Mutating an antibody Fv against sperm-associated antigen 1-like

The site on sperm-associated antigen 1-like posed a problem of mixed chemistry. Its helices presented leucines, a methionine and a tyrosine beside glutamate and lysine side chains, so a binder had to cover nonpolar surface without leaving buried charges unpaired. All structures and effects on binding described here were computed by structure prediction, not measured.

Target: MDATALTEREKVLVASREKDKGNEAFKANDYEEAVLYYTRSLSVLPTVAGYNNRAQSEIKLQHWHNALNDCQKVLEMEPDNMKALLRRATVLEQQGNYQNAAEDLRNVLQTEPQNITATV

Starting Fv: VH: EVQLVQSGAEVKKPGESLKISCKGSGYDFAISFTGWVRQMPGKGLEWMGVIYPLYSLIRYSPSFQGQVTISADKSISTAYLQWSSLKASDTAMYYCARLLGIFGVGAYNPDQDVWGKGTTVTVSS VL: QSVLTQPPSASGTPGQRVTISCSGSSSNIGGSDVYWYQQLPGTAPKLFIYRNNERPSGVPDRFSGSKSGTSASLAISGLRSEDEADYYCAALDYSSRQLVFGTGTKVTVL

Modelled complex:
């Protein structure tokens, strides 16, 4: 794919088509193939949706570092992206980084821990 | 098997306090979102709030903020819904639900999105 | 609280196709996955559709979901008397950080 020869409209169309191929692979549980198509889409046009979808596929493959990197890309573009915060929290919990996972979940829920105690 | 077991039906008078429970089993309760849903007689489903027990993180629906208290005891895998002073308008069915799928986490298993059978609360003078 | 709008009722005869609409906004259906719950009379809701169009194990393939823009749809093909229930859509609303349920649709089998 020659991304340097494409107009901006053409980049949107090509990236969308490659993302759709990734979605089809994901629905078929072909997560490695899904990652390949999402990677092609992102090479044409970096998008929040492309990174989010690749992160989800990488989580299915238990590729925690790759999933973390993709979540971080989304959050650089959209700091309040709830899908990315939830996915990053999942990855961080898998890595034992509970403090940073809790912070991501606070951002999802917009809650103050000192206002509510879960002890019974 | 993934289950949520709710406490039994309650008949109360206005002004009384109440704490109902929801015990989860067959999964890691502490790292799962547990939600509370009200269904008034003949009405639809209303989200009341959600708790993530490991970090004691709670989000209330604005309609229920300050009206109820959501809490959990992760040592016994139990979530709670509590009123300090019941009103007749609190008469309803109260469900707890494991809402993991709606929050979109990657390792989602839909067979683990389960609801309790509900706790009927009747408040009448 | 935000709500997703559904028709209050839908009906069909056995074997017919029934569809239920669910109208929301860009901050809920437009930006998040849609879930569908069946509630049989006197019972708790049960998940029937997740992530817009996927079925949990044990849910018949005559139940299907779709999403377009800010609207979602549940279709029941080959309608059976056991499908008579209330159906609710649900989605996370990203702008208000709330779970929103649809208003509910009672499906009647004639």
């Amino acid at each position: 794919m020659d991304a340097t020869a494409l107009t901006e409209r053409e980049k949107v169309l090509v990236a969308s088509r490659e993302k759709d191929k990734g979605n089809e692979a994901f629905k078929a549980n072909d997560y490695e193939e899904a990652v390949l198509y999402y990677t092609r889409s992102l090479s044409v046009l970096p998008t929040v949706a492309g990174y989010n979808n690749r992160a989800q596929s990488e989580i299915k493959l238990q590729h925690w570092h790759n999933a973390l990197n993709d979540c971080q890309k989304v959050l650089e573009m959209e700091p309040d992206n709830m899908k990315a915060l939830l996915r990053r929290a999942t990855v961080l919990e898998q890595q034992g980084n509970y403090q940073n996972a809790a912070e991501d979940l606070r951002n999802v829920l917009q809650t103050e821990p000192q206002n509510i105690t879960a002890t019974v | 098997e993934v289950q949520l077991v709710q406490s039994g039906a309650e008949v109360k008078k206005p002004g009384e306090s109440l704490k109902i429970s929801c015990k989860g089993s067959g999964y890691d309760f502490a790292i799962s979102f547990t939600g509370w849903v009200r269904q008034m007689p003949g009405k639809g489903l209303e989200w009341m709030g959600v708790i993530y027990p490991l970090y004691s993180l709670i989000r209330y629906s604005p309609s229920f903020q300050g009206q109820v208290t959501i809490s959990a005891d992760k040592s016994i895998s139990t979530a709670y819904l509590q009123w300090s002073s019941l009103k007749a308008s609190d008469t309803a069915m109260y469900y707890c639900a494991r809402l993991l799928g709606i929050f979109g986490v990657g390792a989602y298993n839909p067979d683990q999105d389960v609801w309790g059978k509900g706790t009927t609360v009747t408040v009448s003078s | 609280q935000s709500v997703l709008t559904q028709p209050p009722s839908a009906s069909g005869t056995p074997g017919q196709r029934v569809t239920i609409s669910c109208s929301g906004s860009s901050s809920n259906i437009g930006g998040s996955d849609v879930y569908w719950y069946q509630q049989l009379p006197g019972t708790a809701p049960k998940l029937f559709i997740y992530r817009n169009n996927e079925r949990p194990s044990g849910v018949p393939d005559r139940f299907s979901g779709s999403k377009s823009g800010t609207s979602a749809s549940l279709a029941i093909s080959g309608l059976r008397s056991e499908d008579e229930a209330d159906y609710y859509c649900a989605a996370l609303d990203y702008s208000s950080r709330q779970l929103v349920f649809g208003t509910g649709t009672k499906v009647t089998v004639l």

Residues are numbered sequentially along each chain, not by an antibody scheme. Each design was made from, and compared with, the best one so far, called the parent.

1. Heavy Y55K and L57V, both in CDR-H2, yielded a far looser predicted binder. In the parent, heavy Tyr55 hydrogen-bonded to target Glu93 and the backbone of target Tyr98 while lying against Tyr98, Ala102 and Leu105. Heavy Leu57 covered target Leu105, Arg106 and Leu109. The mutant could not be placed reliably, but losing a ring and shortening a leucine probably uncovered this nonpolar patch.

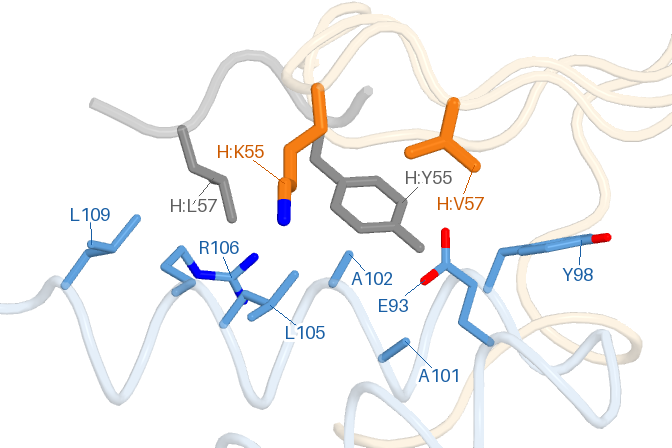
Heavy Y55K and L57V, with old side chains gray, new ones orange, and target residues including Glu93, Tyr98 and Leu105 blue. These views use one predicted model apiece and draw its polar contacts as dashes; a bond that most other predictions lack is treated as absent in the text.

2. Against the parent, heavy Y52R and G106A were predicted to leave a much poorer binder. Heavy Tyr52 in CDR-H2 had hydrogen-bonded to target Glu93 and touched Leu105, while the backbone of heavy Gly106 in CDR-H3 had bonded to target Lys60. No dependable complex emerged. Arginine can pair with glutamate, but may have replaced the ring's packing badly, and alanine may have strained the loop.

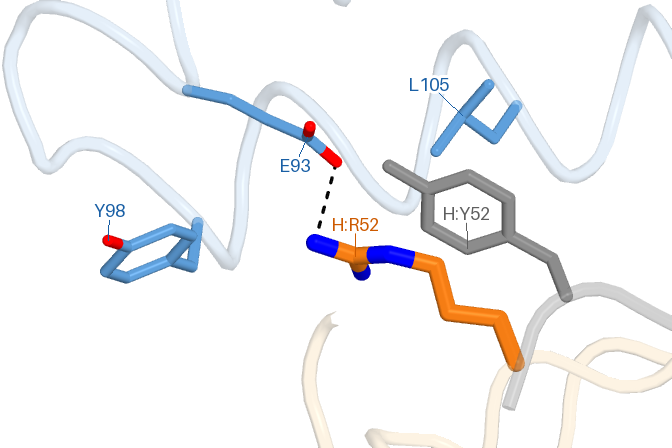
Heavy Y52R beside target Glu93, Tyr98 and Leu105.

3. With heavy I58V and R59F in CDR-H2, the modelled hold on the target loosened sharply. Heavy Ile58 had only grazed target Leu109 and Thr111, whereas heavy Arg59 had rested on Leu109. Phenylalanine might seem a natural partner for leucine, but it lacks arginine's flexibility and polar tip. The mutant's position was too uncertain to test that explanation.

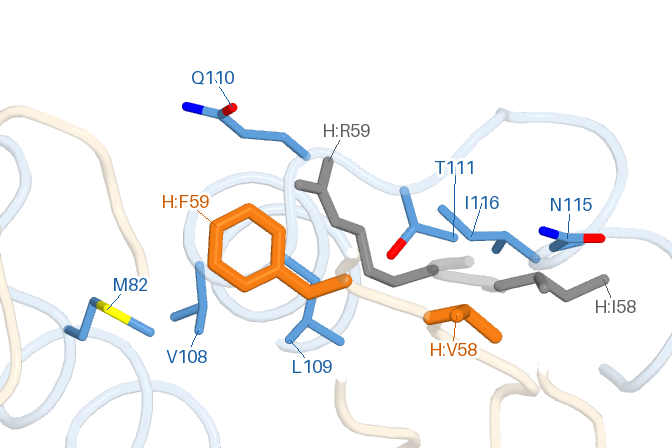
Heavy R59F and I58V near target Leu109, Gln110 and Thr111.

4. The design bearing heavy R59I and A107W was predicted to engage the target far less tightly than the parent. It again replaced heavy Arg59, and put a bulky indole in CDR-H3 where alanine had just brushed target Ile59. Lost packing or crowding could have been responsible, although no trustworthy structure was obtained.

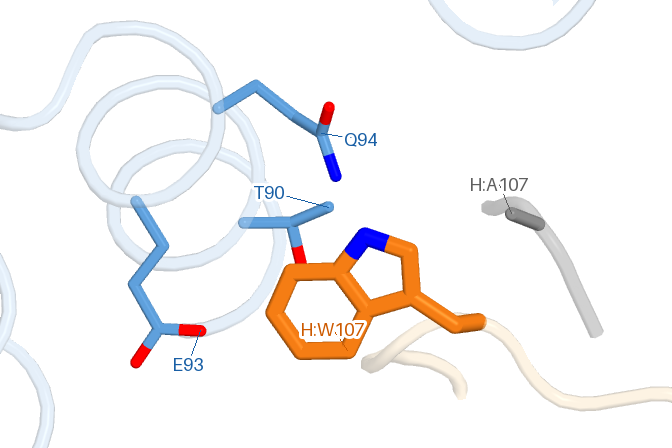
Heavy A107W, overlaid on the parent's pose, with target Thr90, Glu93 and Gln94.

5. Introducing heavy Y55F and light Y94F brought a decline in predicted binding. Each mutation kept a ring and removed a hydroxyl. Light Tyr94 in CDR-L3 had simply packed against target Met82, whereas heavy Tyr55 had hydrogen-bonded to target Glu93 and Tyr98. The heavy-chain hydroxyl was thus the likelier loss, though the mutations were not separated and the new geometry was unresolved.

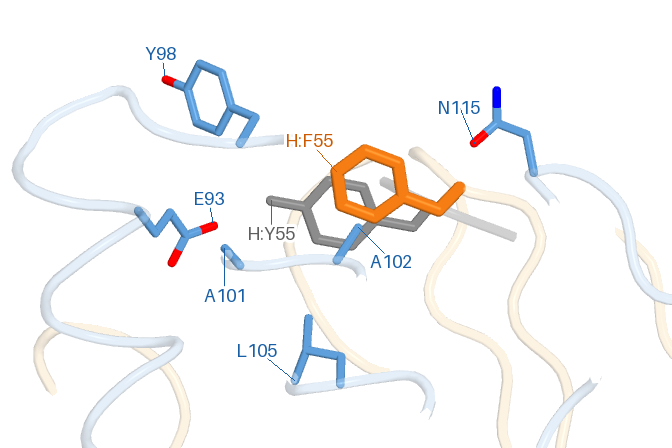
Heavy Y55F among target Glu93, Tyr98, Ala102 and Leu105.

6. Light G31S and R97G yielded a looser binder in the prediction. Light Gly31 in CDR-L1 had scarcely reached target Lys83. Light Arg97 in CDR-L3, however, had lain against target Met82 and Gln110 and hydrogen-bonded to the backbone of Asn107 and Val108. Glycine cannot supply such side-chain contacts, a plausible cause even without a reliable model of the mutant.

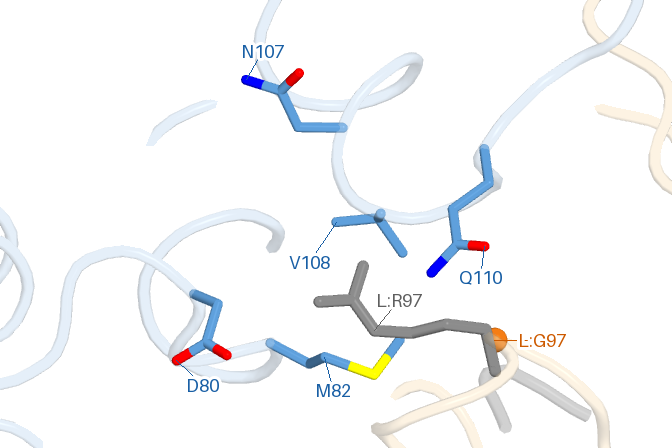
Light R97G with target Met82, Asn107, Val108 and Gln110.

7. Heavy F33Y alone, in CDR-H1, was predicted to make a much poorer binder. Heavy Phe33 had nestled against target Leu86 and Leu109. The new contacts could not be established, but the only addition was a hydroxyl, which suggested that these leucines offered it too little room or no polar partner.

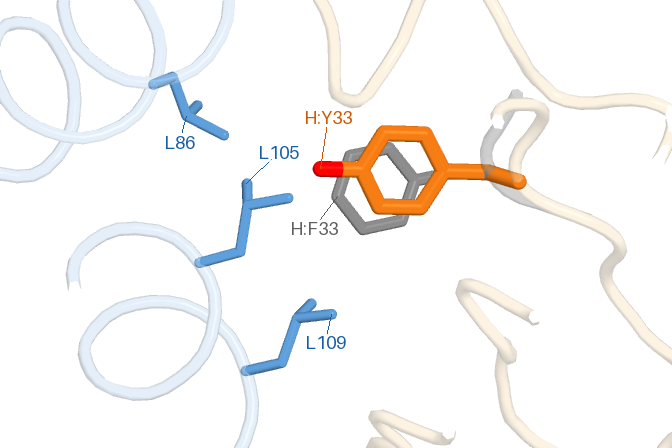
Heavy F33Y beside target Leu86, Leu105 and Leu109.

8. With heavy Y55Q and light R97Q, the computed hold weakened greatly, and no binding arrangement was convincing. Glutamine can form hydrogen bonds, but it presumably matched neither the tyrosine's broad face against target Tyr98 and Leu105 nor the arginine's reach to the target backbone.

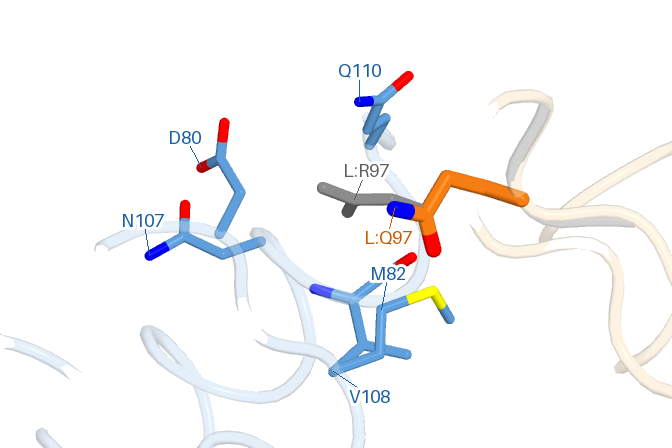
Light R97Q, overlaid on the parent's pose, near target Met82, Asn107 and Val108.

9. The design bearing heavy L99D was predicted to engage the target more tightly, and it became the parent. Neither leucine nor aspartate at this CDR-H3 position made a lasting contact with the target, so the contacts did not explain the gain. An effect on loop shape was one possibility.

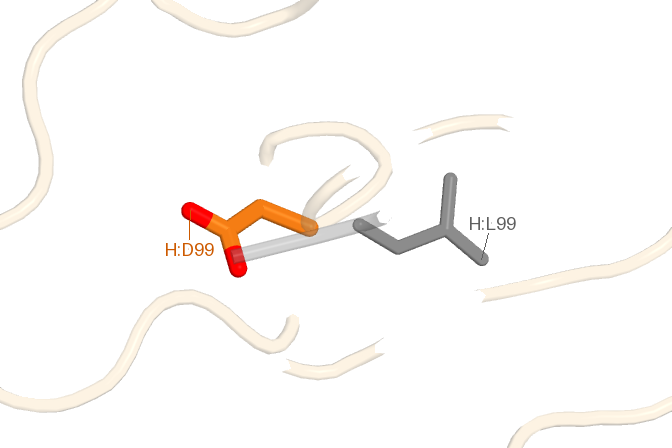
Heavy L99D, with no target residue close enough to be drawn.

10. Adding heavy L100G and light R97F produced a steep decline in predicted binding and left the complex ill defined. Heavy Leu100 had no stable target contact, but glycine might have made CDR-H3 too flexible. Phenylalanine, for its part, could not reproduce the hydrogen bonds from light Arg97 to target Asn107 and Val108.

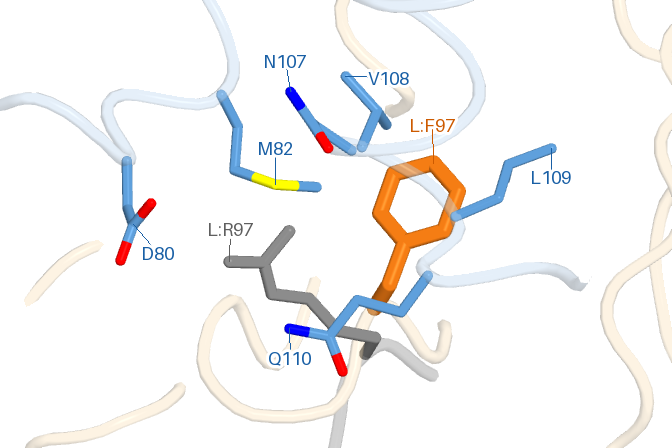
Light R97F, overlaid on the parent's pose, with target Met82, Asn107 and Val108.

11. Heavy Y52Q and S56N in CDR-H2 yielded a far looser modelled binder, with no credible placement. Heavy Ser56 had only skimmed target Asn115, so suspicion fell on the loss of heavy Tyr52 from target Glu93 and Leu105. As in design 2, a flexible polar side chain appeared a poor substitute for the phenol, though neither design isolated it.

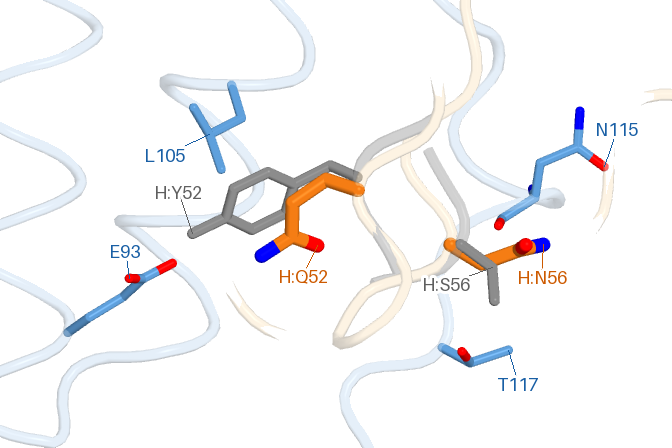
Heavy Y52Q and S56N, overlaid on the parent's pose, near target Glu93, Leu105 and Asn115.

12. Against the parent, heavy I102D and light R51F were predicted to give a better binder, and both were carried forward. Heavy residue 102 in CDR-H3 grazed target Leu86 before and after. In CDR-L2, light Arg51 had brushed target Gln56, and its replacement made no persistent contact. Elsewhere, heavy Phe33 gained packing against target Leu105. Light Arg51 had stood near target Lys60 in the starting complex, so reduced charge repulsion may have contributed.

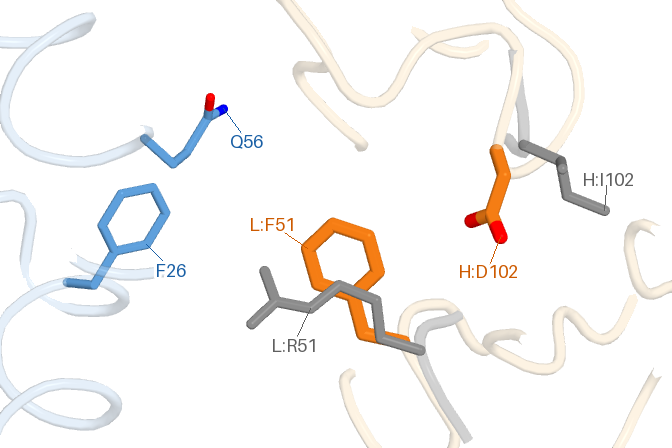
Light R51F and heavy I102D with target Phe26 and Gln56.

13. With heavy L54W and F103H, the predicted hold loosened greatly. Heavy Leu54 in CDR-H2 had packed against target Tyr98, but tryptophan found no steady partner. Heavy Phe103 in CDR-H3 had covered target Leu109, while histidine only skimmed it and Val108. Heavy Tyr52 and Tyr55 also lost their respective packing against target Glu93 and Tyr98, and heavy Arg59 lost a hydrogen bond to the backbone of target Leu109. Extra bulk at one position or extra polarity at the other apparently unsettled the surrounding interface.

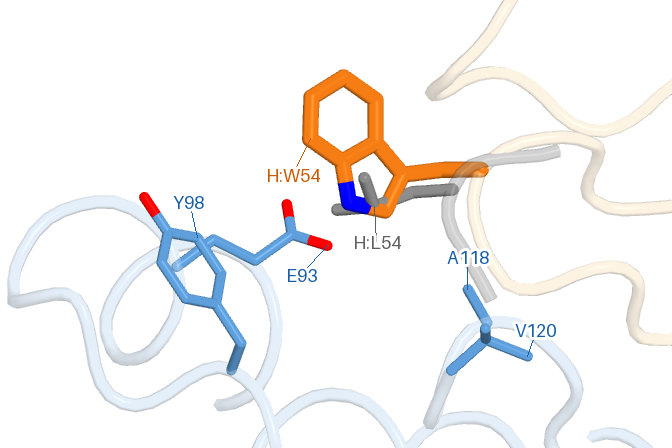
Heavy L54W near target Glu93, Tyr98 and Val120.

14. The design bearing heavy I31K and light E54A was predicted to engage the target more tightly than the parent, and both mutations were kept. In CDR-H1, heavy Ile31 had lightly touched target Glu93, and lysine grazed both Glu93 and Tyr98. In CDR-L2, light Ala54 still packed against target Lys27 but lacked the glutamate's salt bridge to it. The firmer new contacts arose in CDR-H3: the backbone of heavy Val105 hydrogen-bonded to target Arg87, while heavy Tyr108 packed against target Lys60 and heavy Asn109 bonded to it. The Fv may have settled differently, although neither mutation could be credited alone.

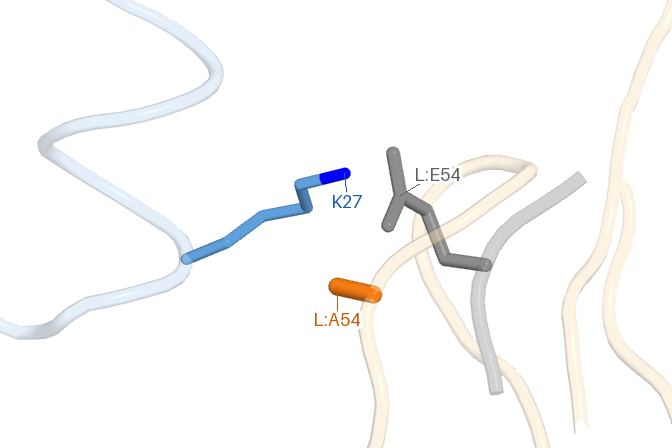
Light E54A beside target Lys27.

Design 14 was the best overall, carrying heavy I31K, L99D and I102D with light R51F and E54A. It was predicted to bind far better than the starting Fv, and its interface was modelled with confidence.

Final Fv: VH: EVQLVQSGAEVKKPGESLKISCKGSGYDFAKSFTGWVRQMPGKGLEWMGVIYPLYSLIRYSPSFQGQVTISADKSISTAYLQWSSLKASDTAMYYCARDLGDFGVGAYNPDQDVWGKGTTVTVSS VL: QSVLTQPPSASGTPGQRVTISCSGSSSNIGGSDVYWYQQLPGTAPKLFIYFNNARPSGVPDRFSGSKSGTSASLAISGLRSEDEADYYCAALDYSSRQLVFGTGTKVTVL

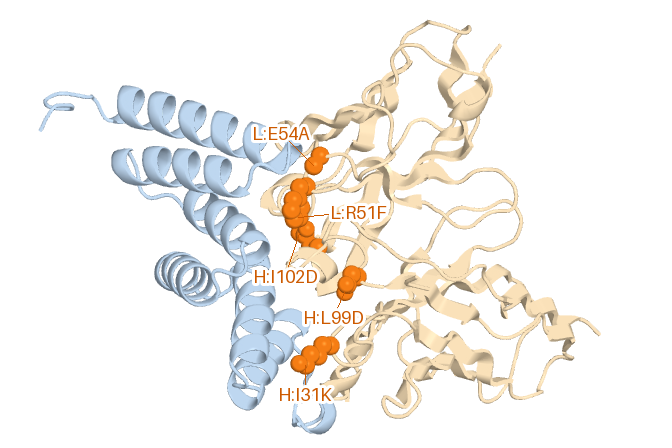
The final complex, with the target pale blue, the binder pale orange and side chains that differ from the start as orange spheres.

The predictions favored nonpolar side chains over target Leu86, Leu105 and Leu109, supplied by heavy Phe33, Leu57 and Phe103, with heavy Leu54 against target Tyr98. They favored tyrosines at heavy 52 and 55, which combined packing with hydrogen bonds to target Glu93, and arginines at heavy 59 and light 97, which reached the target backbone. Around this core, CDR-H3 hydrogen-bonded to target Lys60, Arg87 and Thr90, light Asp33 paired with target Lys83, and light Phe51 and Leu92 met target Phe26 and Met82, respectively.

The changes to avoid, on these predictions, were a hydroxyl on heavy Phe33 and, less certainly because they came in paired mutations, replacement of those tyrosines and arginines or of the other nonpolar core residues. The predicted gains came from leaving the core intact and altering positions at or beyond its rim.